Designing an antibody against a Flavobacterium DUF4907 protein

The target is a DUF4907 domain-containing protein from Flavobacterium, possibly just one domain of it: MKNQFIVVLIIVCLIGCRKEPQFSTATFQTRNGWGYTIAINKKVVIKQSIIPTVVGNQSFVTKKEALKTAAVVLRKLKRFGNPTLTKNEIDSLQITYQHE

The starting antibody Fv, whose heavy (H:) and light (L:) chains are each numbered sequentially, with target residues left unprefixed: VH: DVQLQESGPSLVKPSQTLSLTCSVTGDSISGDPWSWIRKFPGNRLEYMGYVDDDGDTHYNPSLKSRISITRDTSKNQYYLDLNSVTTEDTATYYCANKPQDYWGQGTLVTVSA VL: DIVLTQSPATLSVTPGNSVSLSCRASQSVEQILHWYQQKSHESPRLLIKYAFFLDSGIPSRFSGSGSGTDFTLSINSVETEDFGMYFCQQRFSAPPTFGGGTKLEIK

The predicted pose of the binder on its target:
Amino acid sequence: MKNQFIVVLIIVCLIGCRKEPQFSTATFQTRNGWGYTIAINKKVVIKQSIIPTVVGNQSFVTKKEALKTAAVVLRKLKRFGNPTLTKNEIDSLQITYQHE
Amino acid sequence: DVQLQESGPSLVKPSQTLSLTCSVTGDSISGDPWSWIRKFPGNRLEYMGYVDDDGDTHYNPSLKSRISITRDTSKNQYYLDLNSVTTEDTATYYCANKPQDYWGQGTLVTVSA
Amino acid sequence: DIVLTQSPATLSVTPGNSVSLSCRASQSVEQILHWYQQKSHESPRLLIKYAFFLDSGIPSRFSGSGSGTDFTLSINSVETEDFGMYFCQQRFSAPPTFGGGTKLEIK
């Protein structure tokens, strides 16, 4: 049984373990809405429960908006190694949020 | 196999422009961000800026008025120009790519009268 | 700018013993924290990316842990080739910043 797990791990590494990291996104439910995670090789490296740059602790209203934002963050992380969104980038996504 | 090599003068006088070249082999510079980083005496590292795959530049605000990073994709080279240097700009200068996966050897630049 | 504070500044160790190096961020950098090694007369070498993932070719005696503001680089059974400088770097918030480094030296 122990050796079977080792063999499976080695086989998976030969098929999918290349030098390139495998990025993924997911959503999760917060108290007030939705957040997203970004993972590398299934290990979460970013967990964002609130809309970045927006005043207050507001979650994304919908799963779709969280995923749309996560896609931009993922692209920046992969391309630049820097996942930080600007206010202009958030505004261009047309995310629903409450002022005040 | 990506390799980066810095070249340029080892001595620059105050108020002059420090100009360095990074020569890249094993990958095209047109597809990735390419950066400059410096290490001061006393082991402090500073991220200076980068040029991205669209040719747009992004600079550390502390250097924004003095720094220029440019590239020549036909020579597979990118460049650092740092204007109006002082002795505080004495450092080892490195070129690097992507999230710092590949670094050049570094070149020591001394700013001295 | 996000300040990364590394401790201790110098760490003396007998080869074969294990060590841990600390990096603390002035604010959360999530997992976007990298570790570099620089030996004398060499360029920096990426060891660990995203706090946990060993870069290709890095020996398994190196490991990383932590998230948010507190990060650790561990070296099990230090070898003589491991002596040198170790730097953490964050790329979560622009500009990227580095810690002041920890010198690992022979006891």

All structures here are computer models, and every binding outcome is predicted from them rather than measured.

1. What does H:D52->S/H:Y102->F/L:R91->Y/L:S93->N do? It scores below the starting design, which remains the working design. Originally, H:D52 in CDR-H2 rests against F80, and L:R91 in CDR-L3 hydrogen-bonds to the backbone of the same residue. L:S93 only grazes T84, and H:Y102 has no lasting contact. The variant cannot be placed reliably on the target, so its new contacts are unknown, though disturbing both partners of F80 may be costly.

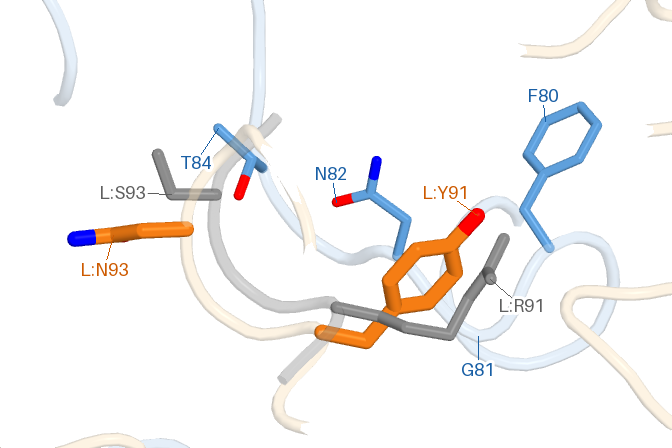
L:R91->Y and L:S93->N are shown near F80, G81, N82 and T84, with old side chains gray, new ones orange and target residues blue. Dashes in these pictures mark polar contacts in a single prediction; the text counts only contacts that most of the models share.

2. How does L:F53->Y/L:R91->H/L:F92->Q fare? The calculation disfavors it. In the working design, L:F53 in CDR-L2 lies against I40 and N41, while L:F92 covers P83 and hydrogen-bonds to T84 through its own backbone. Glutamine gives up a ring suited to the flat face of proline, and histidine may not reach the F80 backbone as arginine does. No dependable pose emerges to test either idea.

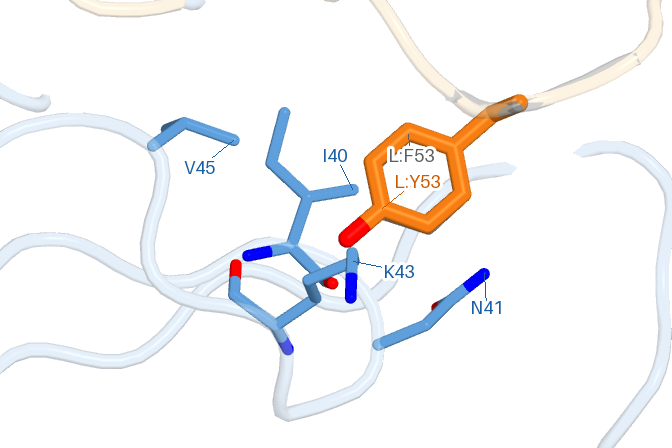
L:F53->Y is overlaid on the earlier design's pose, beside I40, N41, K43 and V45.

3. What comes of H:Y102->K/L:Q31->D/L:Y50->T/L:F53->R? This set scores below the working design, and its placement is uncertain. L:Q31 in CDR-L1 normally touches V45 and shares a backbone-to-backbone hydrogen bond with it, and L:Y50 in CDR-L2 spans I40 and L77. A small threonine with new charges nearby probably covers this hydrophobic patch poorly.

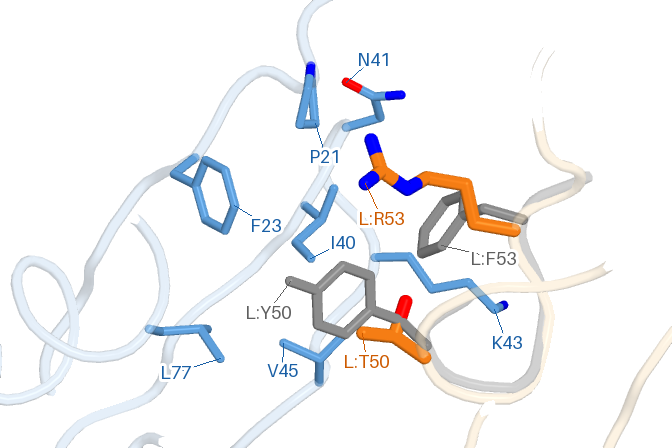
L:Y50->T and L:F53->R are laid onto the earlier pose, with I40, N41, K43 and L77 among the target residues drawn.

4. Where does H:D53->P/L:Y50->N/L:S93->R land? It falls below the working design in score and yields no trustworthy complex. H:D53 in CDR-H2 forms a salt bridge with R79, which proline cannot do, and asparagine offers I40 and L77 much less surface than tyrosine. Either loss could matter, as could a long arginine next to T84.

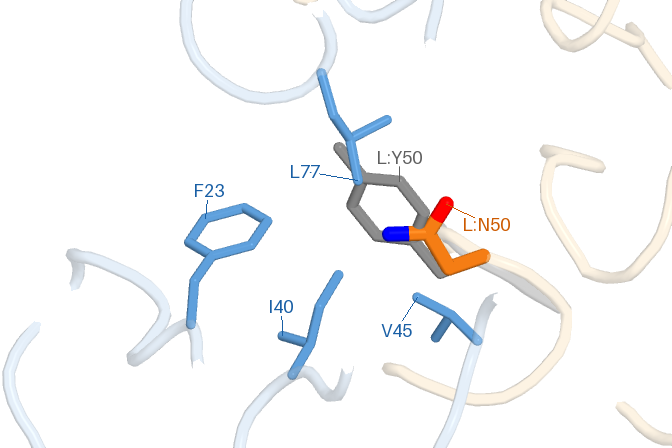
L:Y50->N is superimposed on the earlier pose near F23, I40, V45 and L77.

5. What is the effect of H:P33->V/L:S56->D? The pair scores about level with the working design and is not carried forward. In CDR-H1, valine sits against F80 just as proline does, one compact nonpolar side chain standing in for another. Position L:56 goes from no stable contact to brushing K19, apparently too lightly for the opposite charges to help.

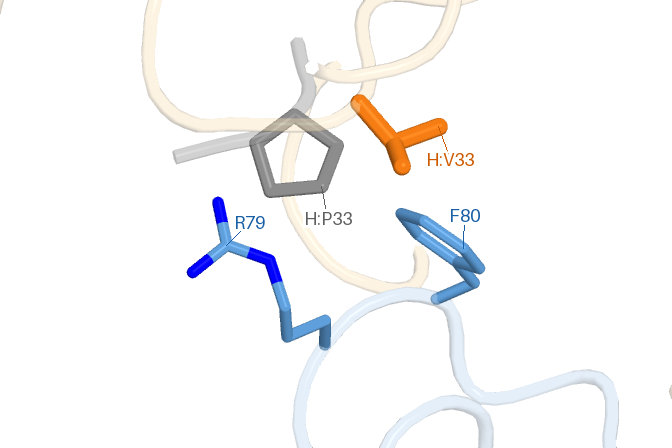
H:P33->V is shown with R79 and F80.

6. How does the calculation treat L:Y50->H/L:F92->L/L:S93->G? It disfavors the set and finds no clear binding pose. Histidine keeps a ring where L:Y50 meets I40 and L77, but a smaller, more polar one. Leucine is hydrophobic but lacks the flat face that L:F92 presents to P83, and glycine may loosen the loop beside it.

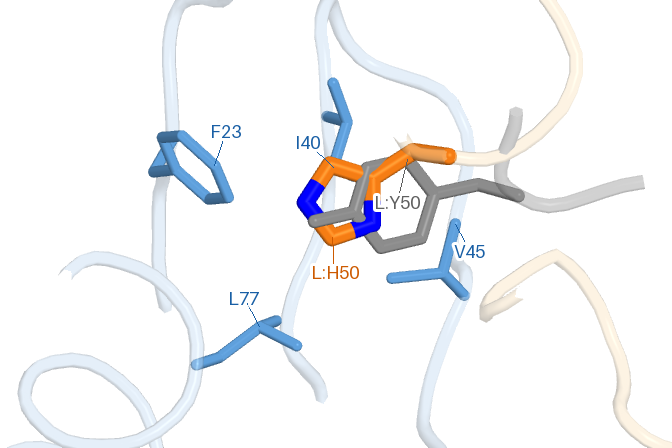
L:Y50->H appears with F23, I40, V45 and L77.

7. What happens with H:D53->E/H:D54->E/H:P99->E/L:E30->D? The variant scores below the working design, with no settled position on the target. The swaps between acids preserve charge but alter reach, which could upset the salt bridge from H:D53 to R79 or the hydrogen bond from L:E30 to the K47 backbone. H:D54 and H:P99 have no persistent contacts to lose, though replacing the proline may reshape CDR-H3.

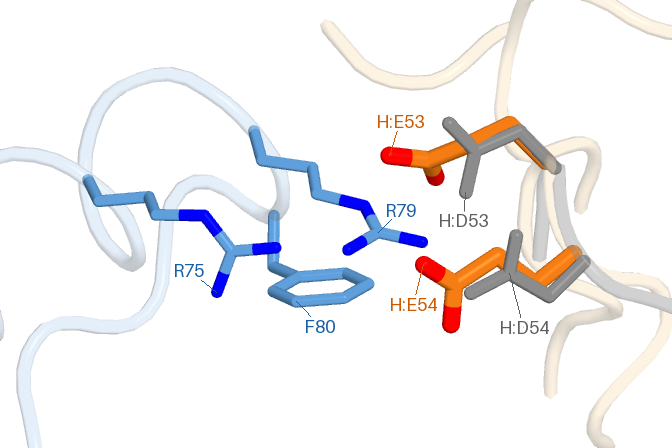
H:D53->E and H:D54->E are overlaid on the earlier pose near R75, R79 and F80.

8. What does H:D53->K/L:Y50->H/L:F92->Q bring? It is disfavored by the calculation, and the modelled complex is too uncertain to read. Lysine puts a positive charge where aspartate pairs with R79, so repulsion is plausible. The other two replacements, which weaken the nonpolar cover over I40, L77 and P83, also appear in earlier disfavored steps, so the charge reversal cannot be singled out.

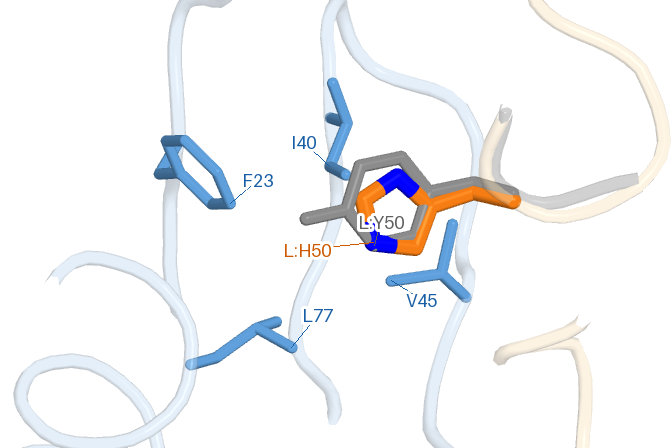
L:Y50->H is set onto the earlier pose, alongside F23, I40, V45 and L77.

9. How does L:I32->L/L:Y50->D compare? Its score is below the working design's, and it lacks a reliable pose. L:I32 in CDR-L1 fits against I46 and P83, and leucine has the same size but branches differently. Aspartate at L:50 looks the harsher change, since burying a charge against I40 and L77 would strip away its water without offering it a partner.

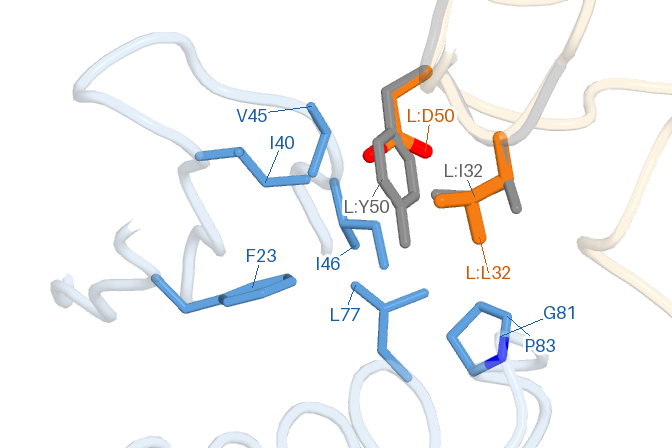
L:I32->L and L:Y50->D are superimposed on the earlier pose, with target residues including I40, I46, L77 and P83.

10. What follows from H:P99->T/L:F53->Q/L:F92->W? The calculation disfavors this combination and cannot place it with confidence. Glutamine replaces the ring that lies on I40 and N41. Tryptophan keeps L:92 aromatic, but its extra bulk might crowd P83 or shift the backbone that bonds to T84.

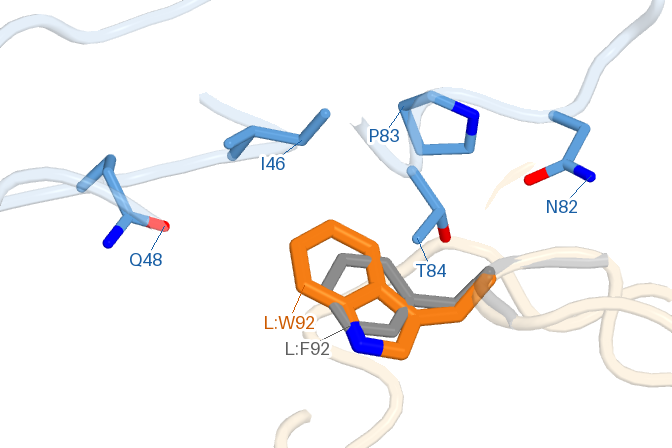
L:F92->W is laid onto the earlier pose near I46, Q48, N82, P83 and T84.

11. How does L:I32->Q/L:S56->G/L:S93->D score? It comes in below the working design, without a well-defined complex. L:S56 and L:S93 have little or no contact with the target, whereas L:I32 sits against I46 and P83. A polar amide between those nonpolar groups is a reasonable suspect, although this step does not isolate it.

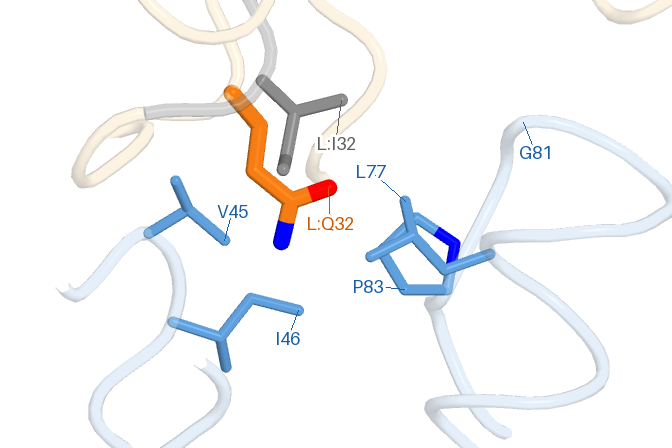
L:I32->Q is shown with V45, I46, L77, G81 and P83.

12. What does the calculation make of H:D53->L/H:P99->R/L:F52->M? The set is disfavored, and its contacts cannot be established. Leucine cannot form the salt bridge to R79, and arginine adds positive charge to a binder facing a basic surface. Methionine also replaces the CDR-L2 ring that rests on K43, whose long hydrocarbon stem is a good partner for an aromatic face.

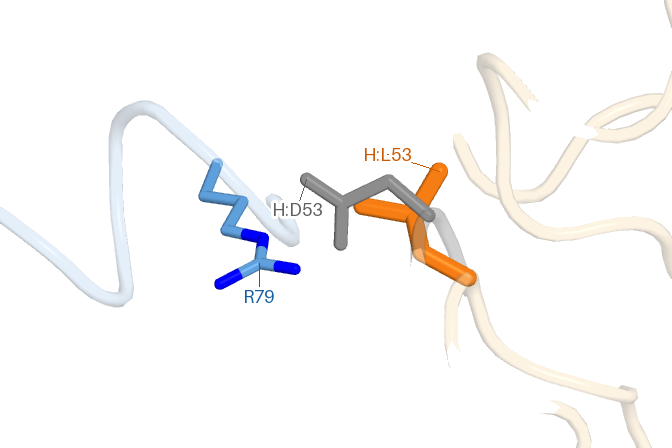
H:D53->L is drawn next to R79.

13. What is the result of H:P99->Y/L:E30->D/L:Q31->N/L:I32->L? It scores below the working design and gives no convincing pose. Three consecutive CDR-L1 residues change, which together engage V45, I46, K47 and P83. Each replacement there is chemically mild, but shortening two side chains and reshaping a third may spoil the fit along the target's strand. The tyrosine in CDR-H3 could also contribute.

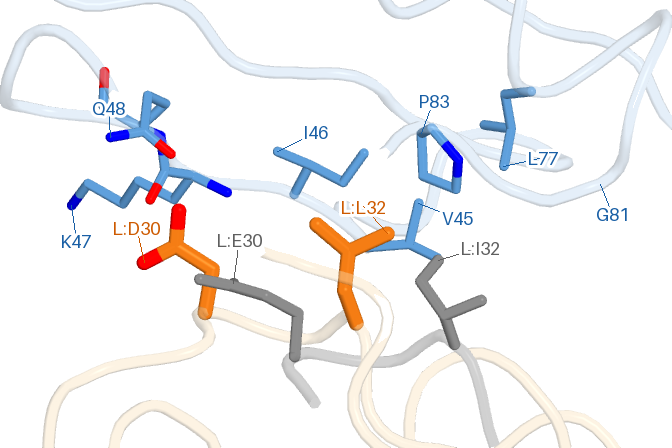
L:I32->L and L:E30->D appear with target residues including V45, I46, K47 and P83.

14. How does L:E30->Q/L:F92->Y fare? It scores far above the working design and takes its place. Glutamine keeps the hydrogen bond to the K47 backbone and now also packs against I46 and K47. That bond needs no charge, and a neutral amide may settle against the strand more easily than a carboxylate. Tyrosine preserves both the ring on P83 and the backbone bond to T84. The new contacts belong to L:Q30, but the gain can only be assigned to the pair.

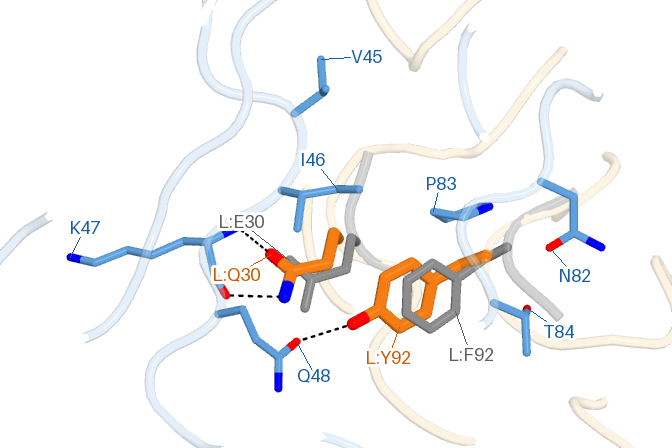
L:F92->Y and L:E30->Q are shown with target residues including I46, K47, P83 and T84.

15. What does H:D54->R/L:Q31->F/L:F52->G do? The calculation disfavors it relative to the new working design. Phenylalanine at L:31 retains the backbone bond and packing with V45 and extends to K43 and V44. Glycine at L:52, however, loses the contact with K43, and H:54 has no steady partner before or after. Removing the L:52 ring may outweigh the added packing, or arginine may be unwelcome near this basic target.

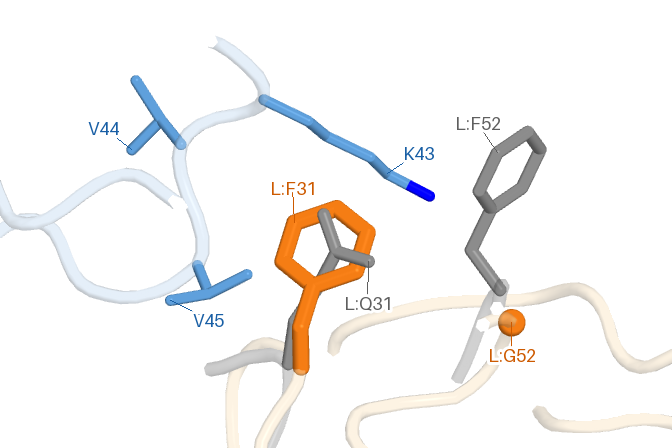
L:Q31->F and L:F52->G are drawn with K43, V44 and V45.

16. What comes of H:P33->V/H:P99->I/L:F53->L/L:S93->T? The variant scores above the working design and replaces it. H:V33 keeps the contact with F80, H:I99 gives up proline's faint touch on it, and L:T93 still just skims T84. Position L:53 leaves I40, N41 and K43 for P21. Elsewhere, L:F52 picks up I40, L:I32 reaches L77, and H:K98 hydrogen-bonds to the K78 backbone. The benefit may therefore come from a resettling of the interface. Since H:P33->V is part of a neutral pair in step 5, it seems an unlikely sole cause.

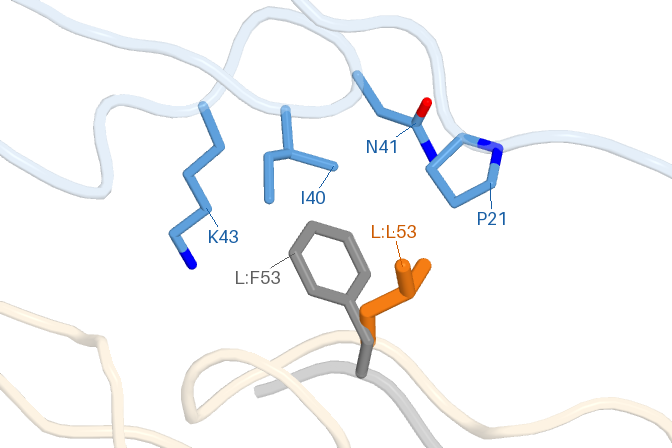
L:F53->L is shown with P21, I40, N41 and K43.

17. Where does L:Q31->K/L:R91->M/L:A94->L land? It is favored by the calculation and becomes the working design. L:K31 keeps the backbone bond and packing with V45 and adds contact with K43, presumably through its hydrocarbon stem. L:M91 trades arginine's hydrogen bonds to the F80 and G81 backbone for packing on G81 and a bond from its own backbone to N82. L:L94 lies against N82, where alanine only grazed T84. L:Y92 also gains a backbone bond to N82, while H:K98 loses its bond to K78 and packs on F80. A closer fit of CDR-L3 to the target's loop may explain the gain, though no replacement is tested alone.

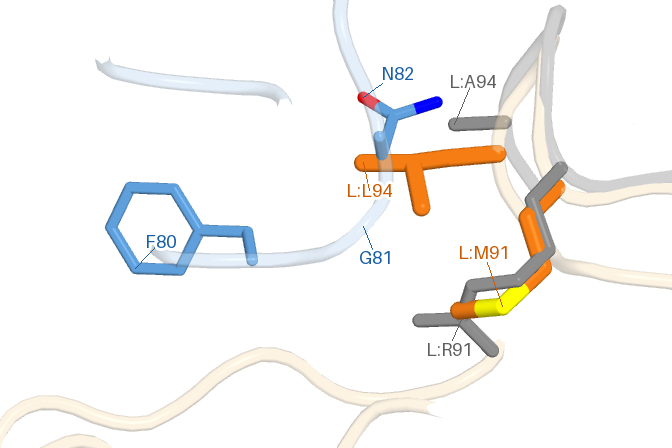
L:R91->M and L:A94->L are shown with F80, G81 and N82.

The best design overall combines the replacements from steps 14, 16 and 17. It scores far above the start, and its interface is predicted with confidence: VH: DVQLQESGPSLVKPSQTLSLTCSVTGDSISGDVWSWIRKFPGNRLEYMGYVDDDGDTHYNPSLKSRISITRDTSKNQYYLDLNSVTTEDTATYYCANKIQDYWGQGTLVTVSA VL: DIVLTQSPATLSVTPGNSVSLSCRASQSVQKILHWYQQKSHESPRLLIKYAFLLDSGIPSRFSGSGSGTDFTLSINSVETEDFGMYFCQQMYTLPPTFGGGTKLEIK

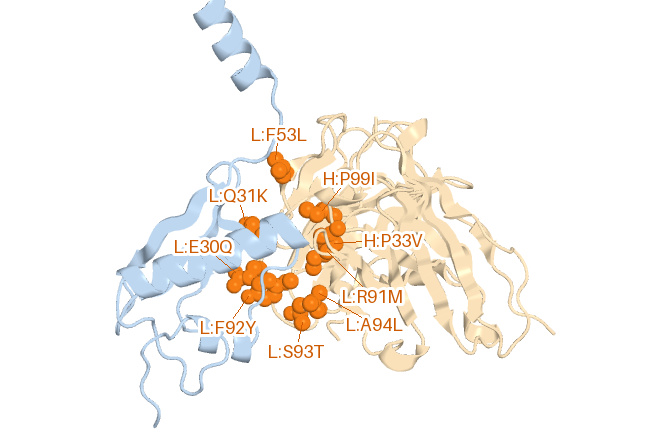
The whole final complex is shown with the target pale blue, the binder pale orange and the side chains that differ from the start as orange spheres.

What does this target want from a binder? At the end of its helix, the predictions favor acids around R79, supplied by H:D52, H:D53 and H:D54. They also favor nonpolar surface around F80, supplied by H:V33, H:Y50 and the stem of H:K98.

Along the strands, the favored design has a neutral glutamine at L:30 bonding to the K47 backbone and a long side chain at L:31, whose backbone pairs with V45. L:I32 fits against V45, I46 and L77, while aromatic rings at L:50 and L:52 cover I40, the latter also meeting K43. For the loop from G81 to T84, the predictions favor methionine at L:91, tyrosine at L:92 and leucine at L:94, which combine packing with hydrogen bonds from the backbone of L:91 and L:92.

The predictions argue against smaller or more polar residues at L:50, losing the ring at L:52, shortening L:30 to aspartate, and replacing L:I32 or H:D53. At L:92, glutamine, leucine and tryptophan appear only in disfavored variants. Because every step changes several residues, these preferences are inferences from combinations.